# A helical minibinder on a bacterial DNA starvation/stationary phase protection protein

The surface that this minibinder covers on its target, a bacterial DNA starvation/stationary phase protection protein, is formed mainly by two helices and nearby loops. Alanines and an isoleucine give it a nonpolar patch, bordered by glutamates and other polar residues.

Target sequence: MTSTASLNPKANVSVVQALQETLADSFVLYFKTHSFHWNVEGPHFHSLHGMFEEQYTEQWTALDEIAERIRALGEYAPMSFAEISRHAEMSETEKKLSAMDMVKTLAEDNLALVSKLQAATEIAQEAGDEATADLFIGRTTVHEKNAWMLNSTAKK

Starting binder, 86 residues: SREEDKEDFRLAKVGVKIRNLIKRGKLEEAYELIKKNGEAFAASLKYRLENAKDKYGEDSPYYIKLKIFAEIAEKIAEEYAAKEAQ

Structure prediction before any mutation:
């Protein structure tokens, strides 16, 4: 019954829960950033269009890394948008936003993910899963930089 | 169970929110969040402290960080509960 691969098999399931929530919110963030890249308008179009593209492109690559870690831990990754929606806590955007509201929204979203990743890191560390903790720490660094860039852009 | 795993992660997220509020000096908001989660938060933190001690030892940076947080959270709860009783 008890696995020697983990000191606490129950803690591995908590790590998978953290990965699932992180993946789902990462999908929402990816789509919002890509959508804002499509829809942004105004005097700052060129710079915002480019910055959003850099951010969603990196986020797209991260989805694969997170999902494959779920697979490595013996669970399936989500197979539908409905499944993603059930895990996601990040709010979707359903109305047209101004360019600066897009920037502020993404800054808030990146920081919300940082908060989730901090808790996820602690769960992985307590489970003794250093590889997953390292993944979460790496994602934290990226989202903090994204938030800094977005907040700097919104500063007037 | 899955329900227990969701609750464990939820309470870990609550802990991060409380730490961030404390760092920003928003002690009343931290108290409200501690109170809202009540004994579940206290039990979660005690369990995490025991796990950290067993896995890393009492001298580890992680255990020390978690213990300091637990002590600060307890002090906030006591001080603000006393204010409410007045």
């Amino acid at each position: 019954m008890t696995s020697t691969a983990s000191l606490n098999p129950k803690a591995n399931v908590s790590v998978v829960q953290a990965l699932q929530e992180t993946l789902a919110d990462s999908f929402v963030l990816y789509f919002k950033t890509h959508s804002f890249h499509w829809n942004v308008e105004g005097p700052h179009f060129h710079s915002l269009h480019g910055m959003f593209e850099e951010q969603y492109t990196e986020q797209w690559t991260a989805l694969d890394e997170i999902a494959e870690r779920i697979r490595a831990l013996g669970e399936y990754a989500p197979m539908s948008f409905a499944e993603i929606s059930r895990h996601a806590e990040m709010s979707e955007t359903e109305k047209k936003l101004s360019a600066m509201d897009m920037v502020k929204t993404l800054a808030e979203d990146n920081l919300a993910l940082v908060s989730k990743l901090q808790a996820a890191t602690e769960i992985a560390q307590e489970a003794g899963d250093e590889a997953t903790a390292d993944l979460f720490i790496g994602r934290t660094t990226v989202h903090e930089k994204n938030a800094w860039m977005l907040n700097s852009t919104a500063k007037k | 169970s899955r329900e227990e795993d969701k609750e464990d992660f939820r309470l870990a997220k609550v802990g991060v929110k409380i730490r961030n509020l404390i760092k920003r000096g928003k002690l009343e908001e931290a108290y409200e969040l501690i109170k809202k989660n009540g004994e579940a938060f206290a039990a979660s933190l005690k369990y995490r402290l025991e796990n950290a001690k067993d896995k890393y030892g009492e001298d580890s940076p992680y255990y020390i960080k978690l213990k300091i947080f637990a002590e600060i959270a307890e002090k906030i709860a006591e001080e603000y509960a006393a204010k409410e009783a007045q």

Binder helix 1 lies against target residues 10–21 and 115–123, while helices 3 and 4 mainly meet the stretch around E122 and E126. Every structure and binding effect here is computed, not measured. Each mutant is made from the running best, initially the starting binder, and compared with it.

## K13Y and V16F

On binder helix 1, K13 forms salt bridges with target E21 and E89 and touches A119, close to the like charge of K116. Binder V16 rests on target S115, Q118 and A119. Making both aromatic is predicted to impair binding. No reliable binding mode emerges, so crowding and lost charge pairing are only possible causes.

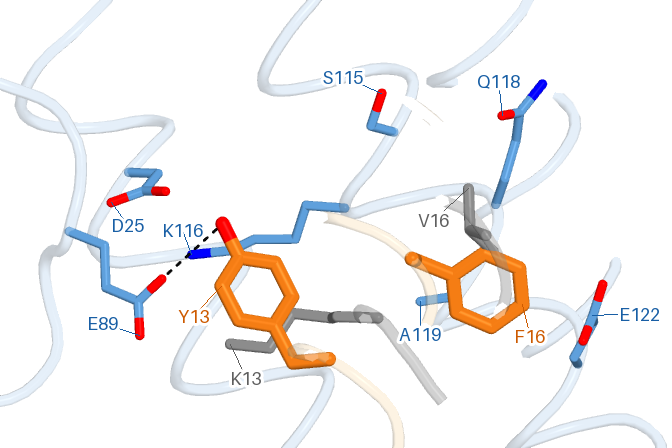
K13Y and V16F near target E89, S115, K116 and A119, with old side chains gray, new ones orange and target residues blue. In every panel, a dashed line is a polar contact in that particular model; the description keeps to bonds found in a majority of the models.

## Y62N

Y62, on binder helix 4, lies against target E122 and E126 and hydrogen-bonds to the latter. Asparagine here is predicted to impair binding. The mutant's placement is uncertain, but its short amide probably lacks the reach of tyrosine.

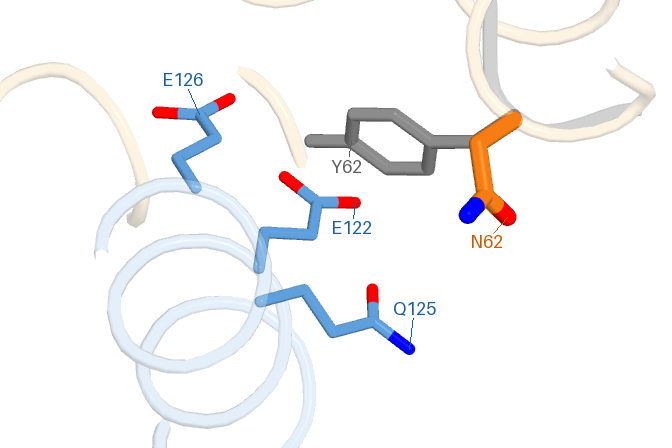
Y62N superimposed on the earlier pose, beside target E122, Q125 and E126.

## K17Q and R19S

These substitutions remove positive charges from helix 1, where K17 has no steady partner and R19 pairs with target E122. The combination is predicted to impair binding and gives no dependable complex. Losing the salt bridge seems the likelier cause, although neither change is tested alone.

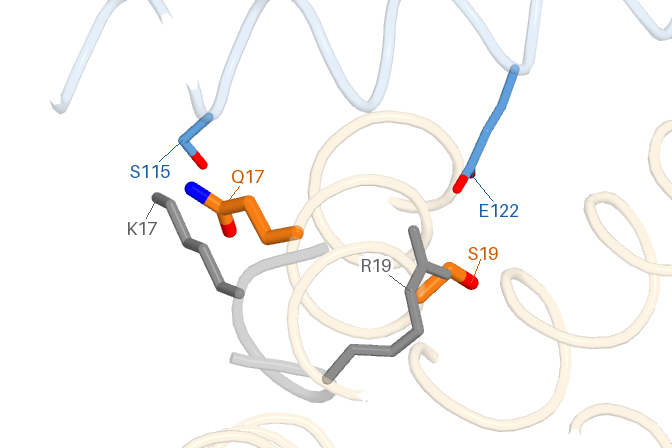
R19S and K17Q overlaid on the earlier pose, with target S115 and E122.

## F9Y and K55Y

Binder F9 sits among target Q17, A18, E21, A119 and A120, while K55 on helix 3 hydrogen-bonds to the backbone of target E126. Tyrosine at both positions is predicted to impair binding, leaving the docking unclear. An added hydroxyl may be costly to bury among alanines, but the change at 55 could also contribute.

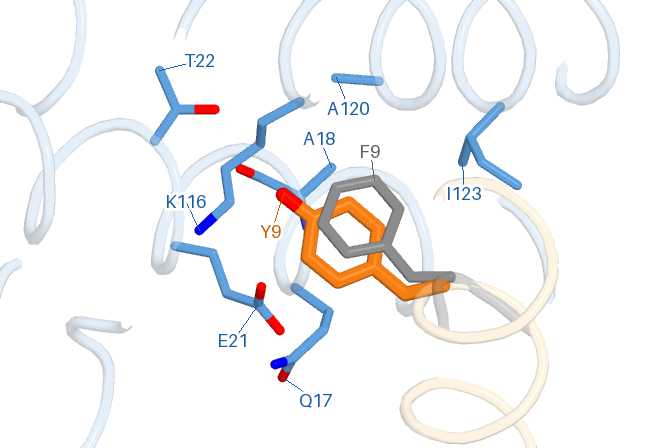
F9Y placed on the earlier pose, among target Q17, A18, E21 and A120.

## D8Y and Y62R

D8 on helix 1 only grazes target S14 and I123, whereas binder Y62 engages target E122 and E126. Together, these substitutions are predicted to improve binding, and the mutant becomes the running best. Y8 now lies against S14 and I123, while R62 contacts target Q125 and forms a salt bridge with E130. A ring plausibly covers isoleucine better than a carboxylate does, and arginine suits an acidic neighborhood, so either could supply the gain.

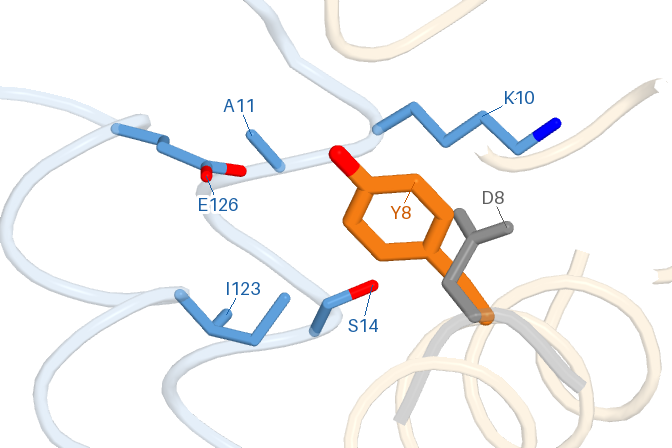
D8Y beside target K10, S14 and I123.

## F9V

Valine replaces the binder ring that spans target A18, A119 and A120. This single substitution is predicted to impair binding severely. Although the mutant cannot be placed with confidence, the result suggests that nonpolar character is insufficient without the size to fill the site.

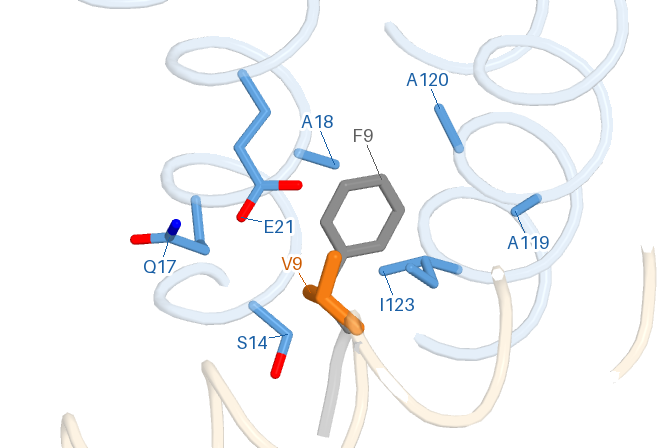
F9V facing target A18, A119, A120 and I123.

## F9T and N51R

Binder F9 covers the alanine patch, and N51 on helix 3 hydrogen-bonds to target N8 and the backbone of E126. Replacing both is predicted to impair binding greatly, with no trustworthy arrangement of the partners. Threonine is about as small as valine and more polar, which could explain the loss whatever R51 does.

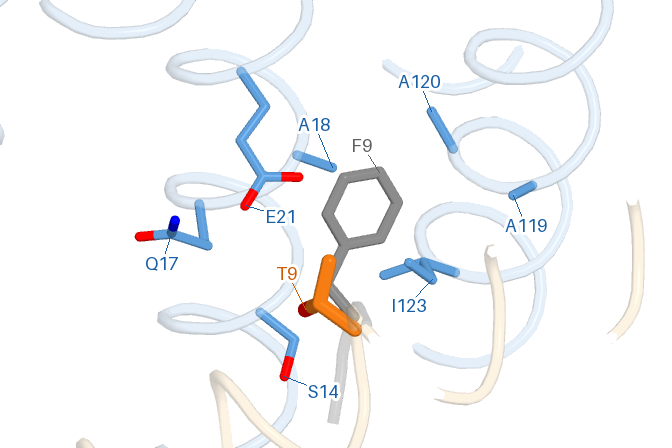
F9T with target Q17, A18, A119 and A120.

## R48Y

From helix 3, R48 forms salt bridges with target E122 and E126. Tyrosine in its place is predicted to impair binding sharply. The new contacts are unresolved, but a neutral ring presumably cannot compensate neighboring carboxylates as a guanidinium group does.

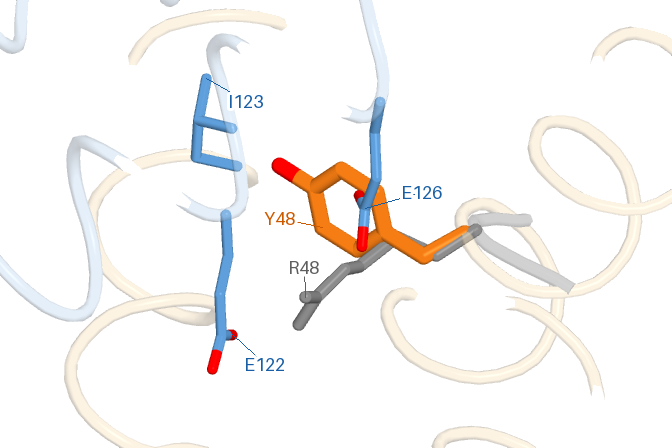
R48Y superimposed on the earlier pose, near target E122, I123 and E126.

## F9L and K13R

This mutant keeps a nonpolar residue over the target alanines and a positive one where K13 meets target E21 and E89. It is predicted to impair binding, and its orientation is uncertain. The loss is milder than with F9V, consistent with leucine filling more of the ring's space, though R13 clouds that comparison.

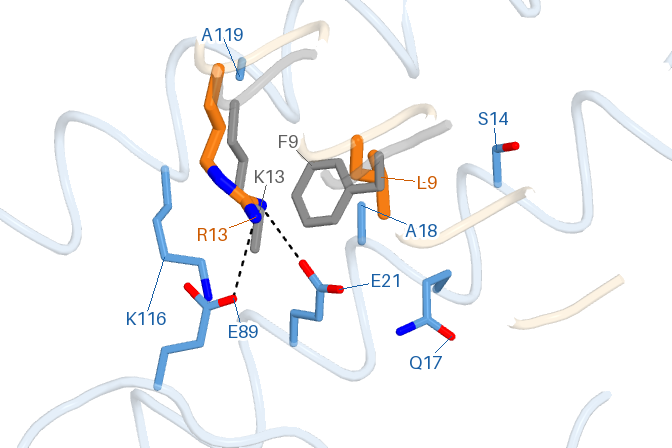
F9L and K13R beside target A18, E21, E89 and A119.

## A52L

A52 on binder helix 3 makes no lasting contact with the target. Enlarging it to leucine is predicted to improve binding, and L52 joins the running best. The longer side chain reaches target E126, probably gaining contact with the hydrocarbon portion that even a charged glutamate offers.

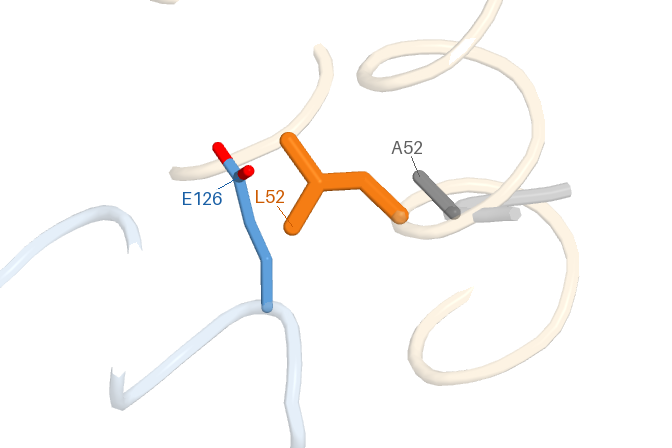
A52L next to target E126.

## D5I

D5, early in helix 1, touches target V13 and S14 and hydrogen-bonds to the serine. Isoleucine is predicted to improve binding and is carried forward. I5 rests on target V13 and Q17; meanwhile binder F9 gains contact with target I123, and binder K6 loses its packing against Q17. A nonpolar neighbor for V13 appears to be worth more than the hydrogen bond.

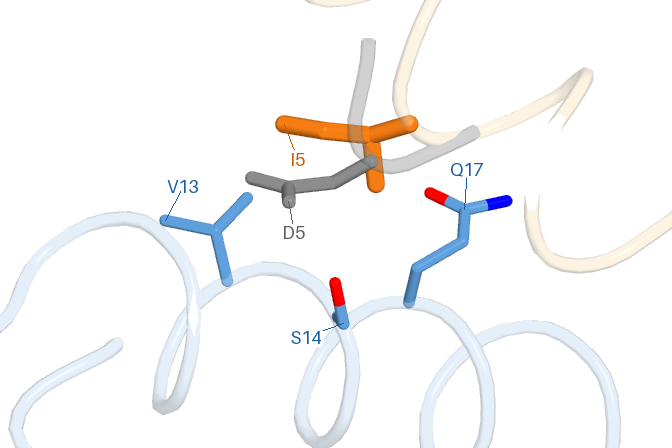
D5I alongside target V13, S14 and Q17.

## L66Y

L66 on helix 4 just brushes target E126. Exchanging it for tyrosine is predicted to impair binding. Y66 makes only glancing contact with target E122, and although binder Y56 gains a hydrogen bond to target E130, binder R48 loses its salt bridge to E122. The bulkier ring may disturb that pairing while adding little itself.

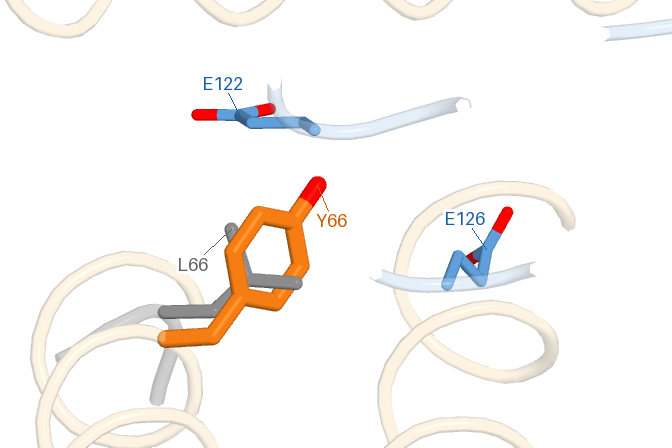
L66Y near target E122 and E126.

## K13H

Binder K13 pairs with target E21 and E89 while lying against A119 and the positively charged K116. Histidine is predicted to leave binding essentially unchanged, so the running best keeps lysine. H13 contacts target S115, K116 and A119, hydrogen-bonding to S115 and the K116 backbone, and binder K55 loses contact with target G128. The new interactions and reduced repulsion may offset the missing salt bridges.

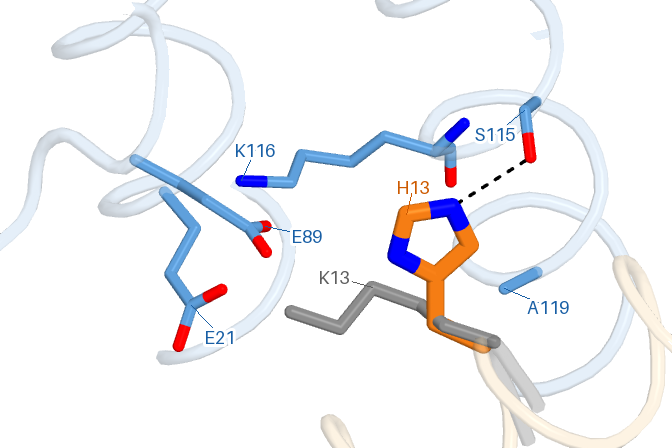
K13H amid target E21, E89, S115, K116 and A119.

## F9N

In the running best, F9 contacts target Q17, A18, E21, K116, A119, A120 and I123. Asparagine is predicted to impair binding heavily. N9 touches I123 and hydrogen-bonds to the backbone of target S14, but leaves the alanines. Binder Y8 also loses I123, and K55 loses target G128. A hydrogen bond seems poor compensation for broad nonpolar burial.

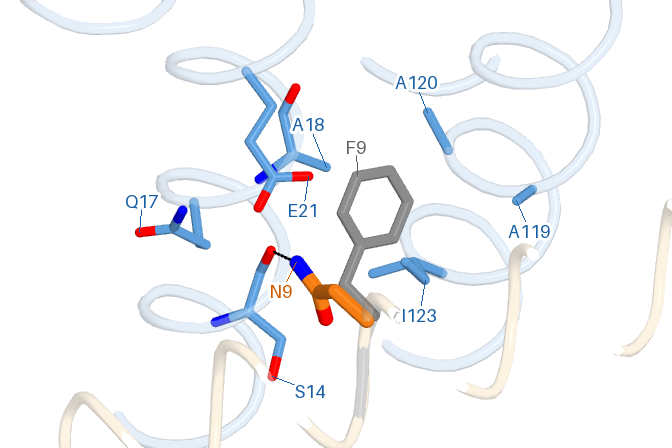
F9N with target S14, A18, A119 and I123.

## K6T and R48Y

Binder K6 skims target Q17, while R48 bridges target E122 and E126. The double substitution is predicted to impair binding strongly, yielding no credible docking. R48Y alone has a similarly large effect, so there is no need to blame T6.

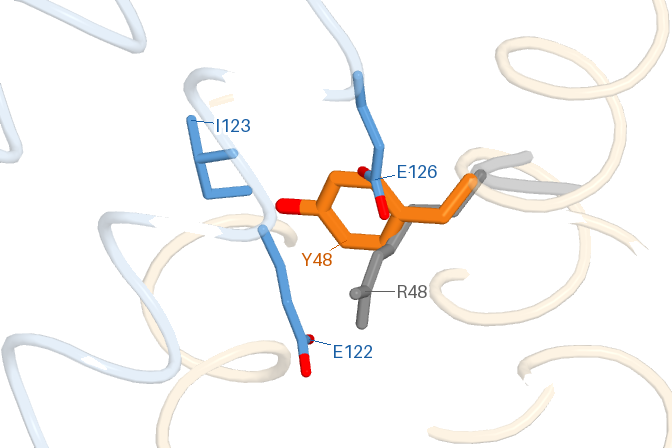
R48Y overlaid on the earlier pose, with target E122, I123 and E126.

## K17S and R62D

Binder K17 lightly touches target S115, and R62 lies along target Q125 and pairs with E130. This mutant is predicted to impair binding. S17 has no stable contact, and D62 scarcely reaches Q125. Elsewhere, binder Y47 meets target K10 and K55 leaves G128. A short, negative side chain near E130 is the more plausible liability, though the effects are not separated.

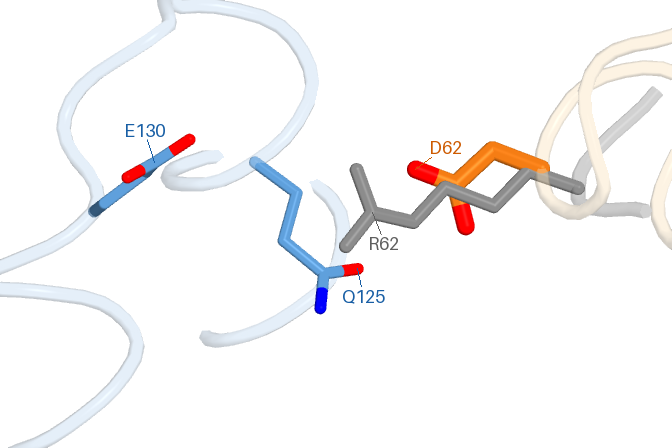
R62D beside target Q125 and E130.

## R19L and K55M

Nonpolar residues replace binder R19, a partner of target E122, and K55, which touches target G128. The pair is predicted to impair binding by a wide margin. L19 has no persistent contact, whereas M55 lies against target A127 and G128, and binder Y56 gains a hydrogen bond to E130. The lost salt bridge is the leading suspect, as with R19S.

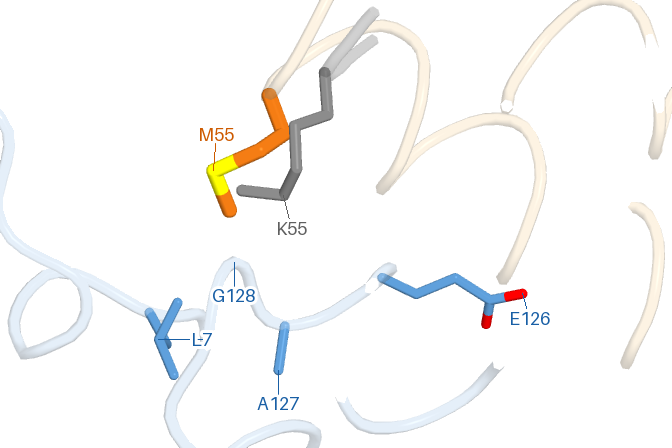
K55M near target L7, E126, A127 and G128.

## I5A and R62Y

Binder I5 contacts target V13 and Q17, and R62 engages target Q125 and E130. Shortening the first and restoring tyrosine at the second is predicted to improve binding, giving a new running best. A5 keeps the same partners, and Y62 lies against Q125 and hydrogen-bonds to E130. Binder K6 regains Q17, while K55 loses target G128. Alanine may let helix 1 settle more comfortably, but the contacts do not show which substitution helps.

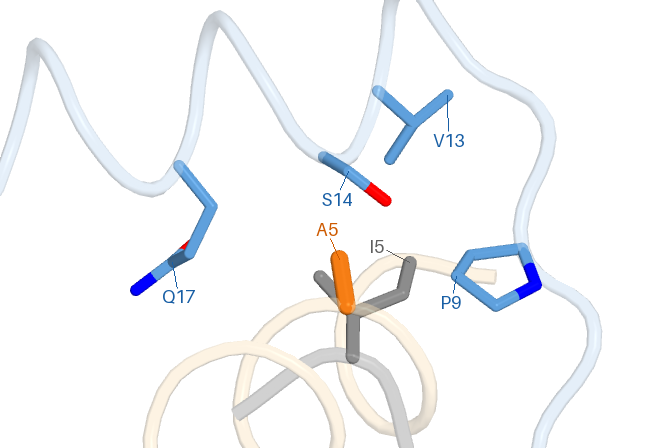
I5A with target P9, V13, S14 and Q17.

## The resulting design: D5A, D8Y and A52L

The I5A and R62Y mutant is the best overall: SREEAKEYFRLAKVGVKIRNLIKRGKLEEAYELIKKNGEAFAASLKYRLENLKDKYGEDSPYYIKLKIFAEIAEKIAEEYAAKEAQ

With position 62 back to tyrosine, it differs from the start by D5A, D8Y and A52L. Together these are predicted to improve binding greatly, and the interface is modelled with confidence.

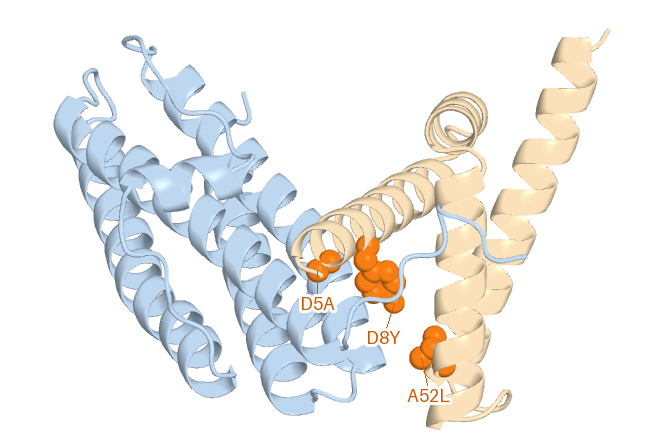
The whole final complex, with the target pale blue, the binder pale orange and side chains that differ from the start as orange spheres.

## What this target wants from a binder

The predictions favor phenylalanine at binder position 9, covering the target's alanine patch, and arginine at 48, between target E122 and E126. Arginine at 19 also appears important, although that evidence comes from double mutants.

Around these anchors, they favor a nonpolar residue at 5, leucine at 52 and a long side chain able to hydrogen-bond, tyrosine or arginine, at 62. Tyrosine at 8 suits target I123 in the models but is never tested alone. Position 13 accepts lysine or histidine.

The predictions argue against small side chains at 9, tyrosine at 48 or 66, and short polar residues at 62. Tyrosine at 13 combined with phenylalanine at 16 is also disfavored. Added nonpolar contact is expected to help most when it leaves the central ring and the arginine salt bridges to E122 and E126 intact.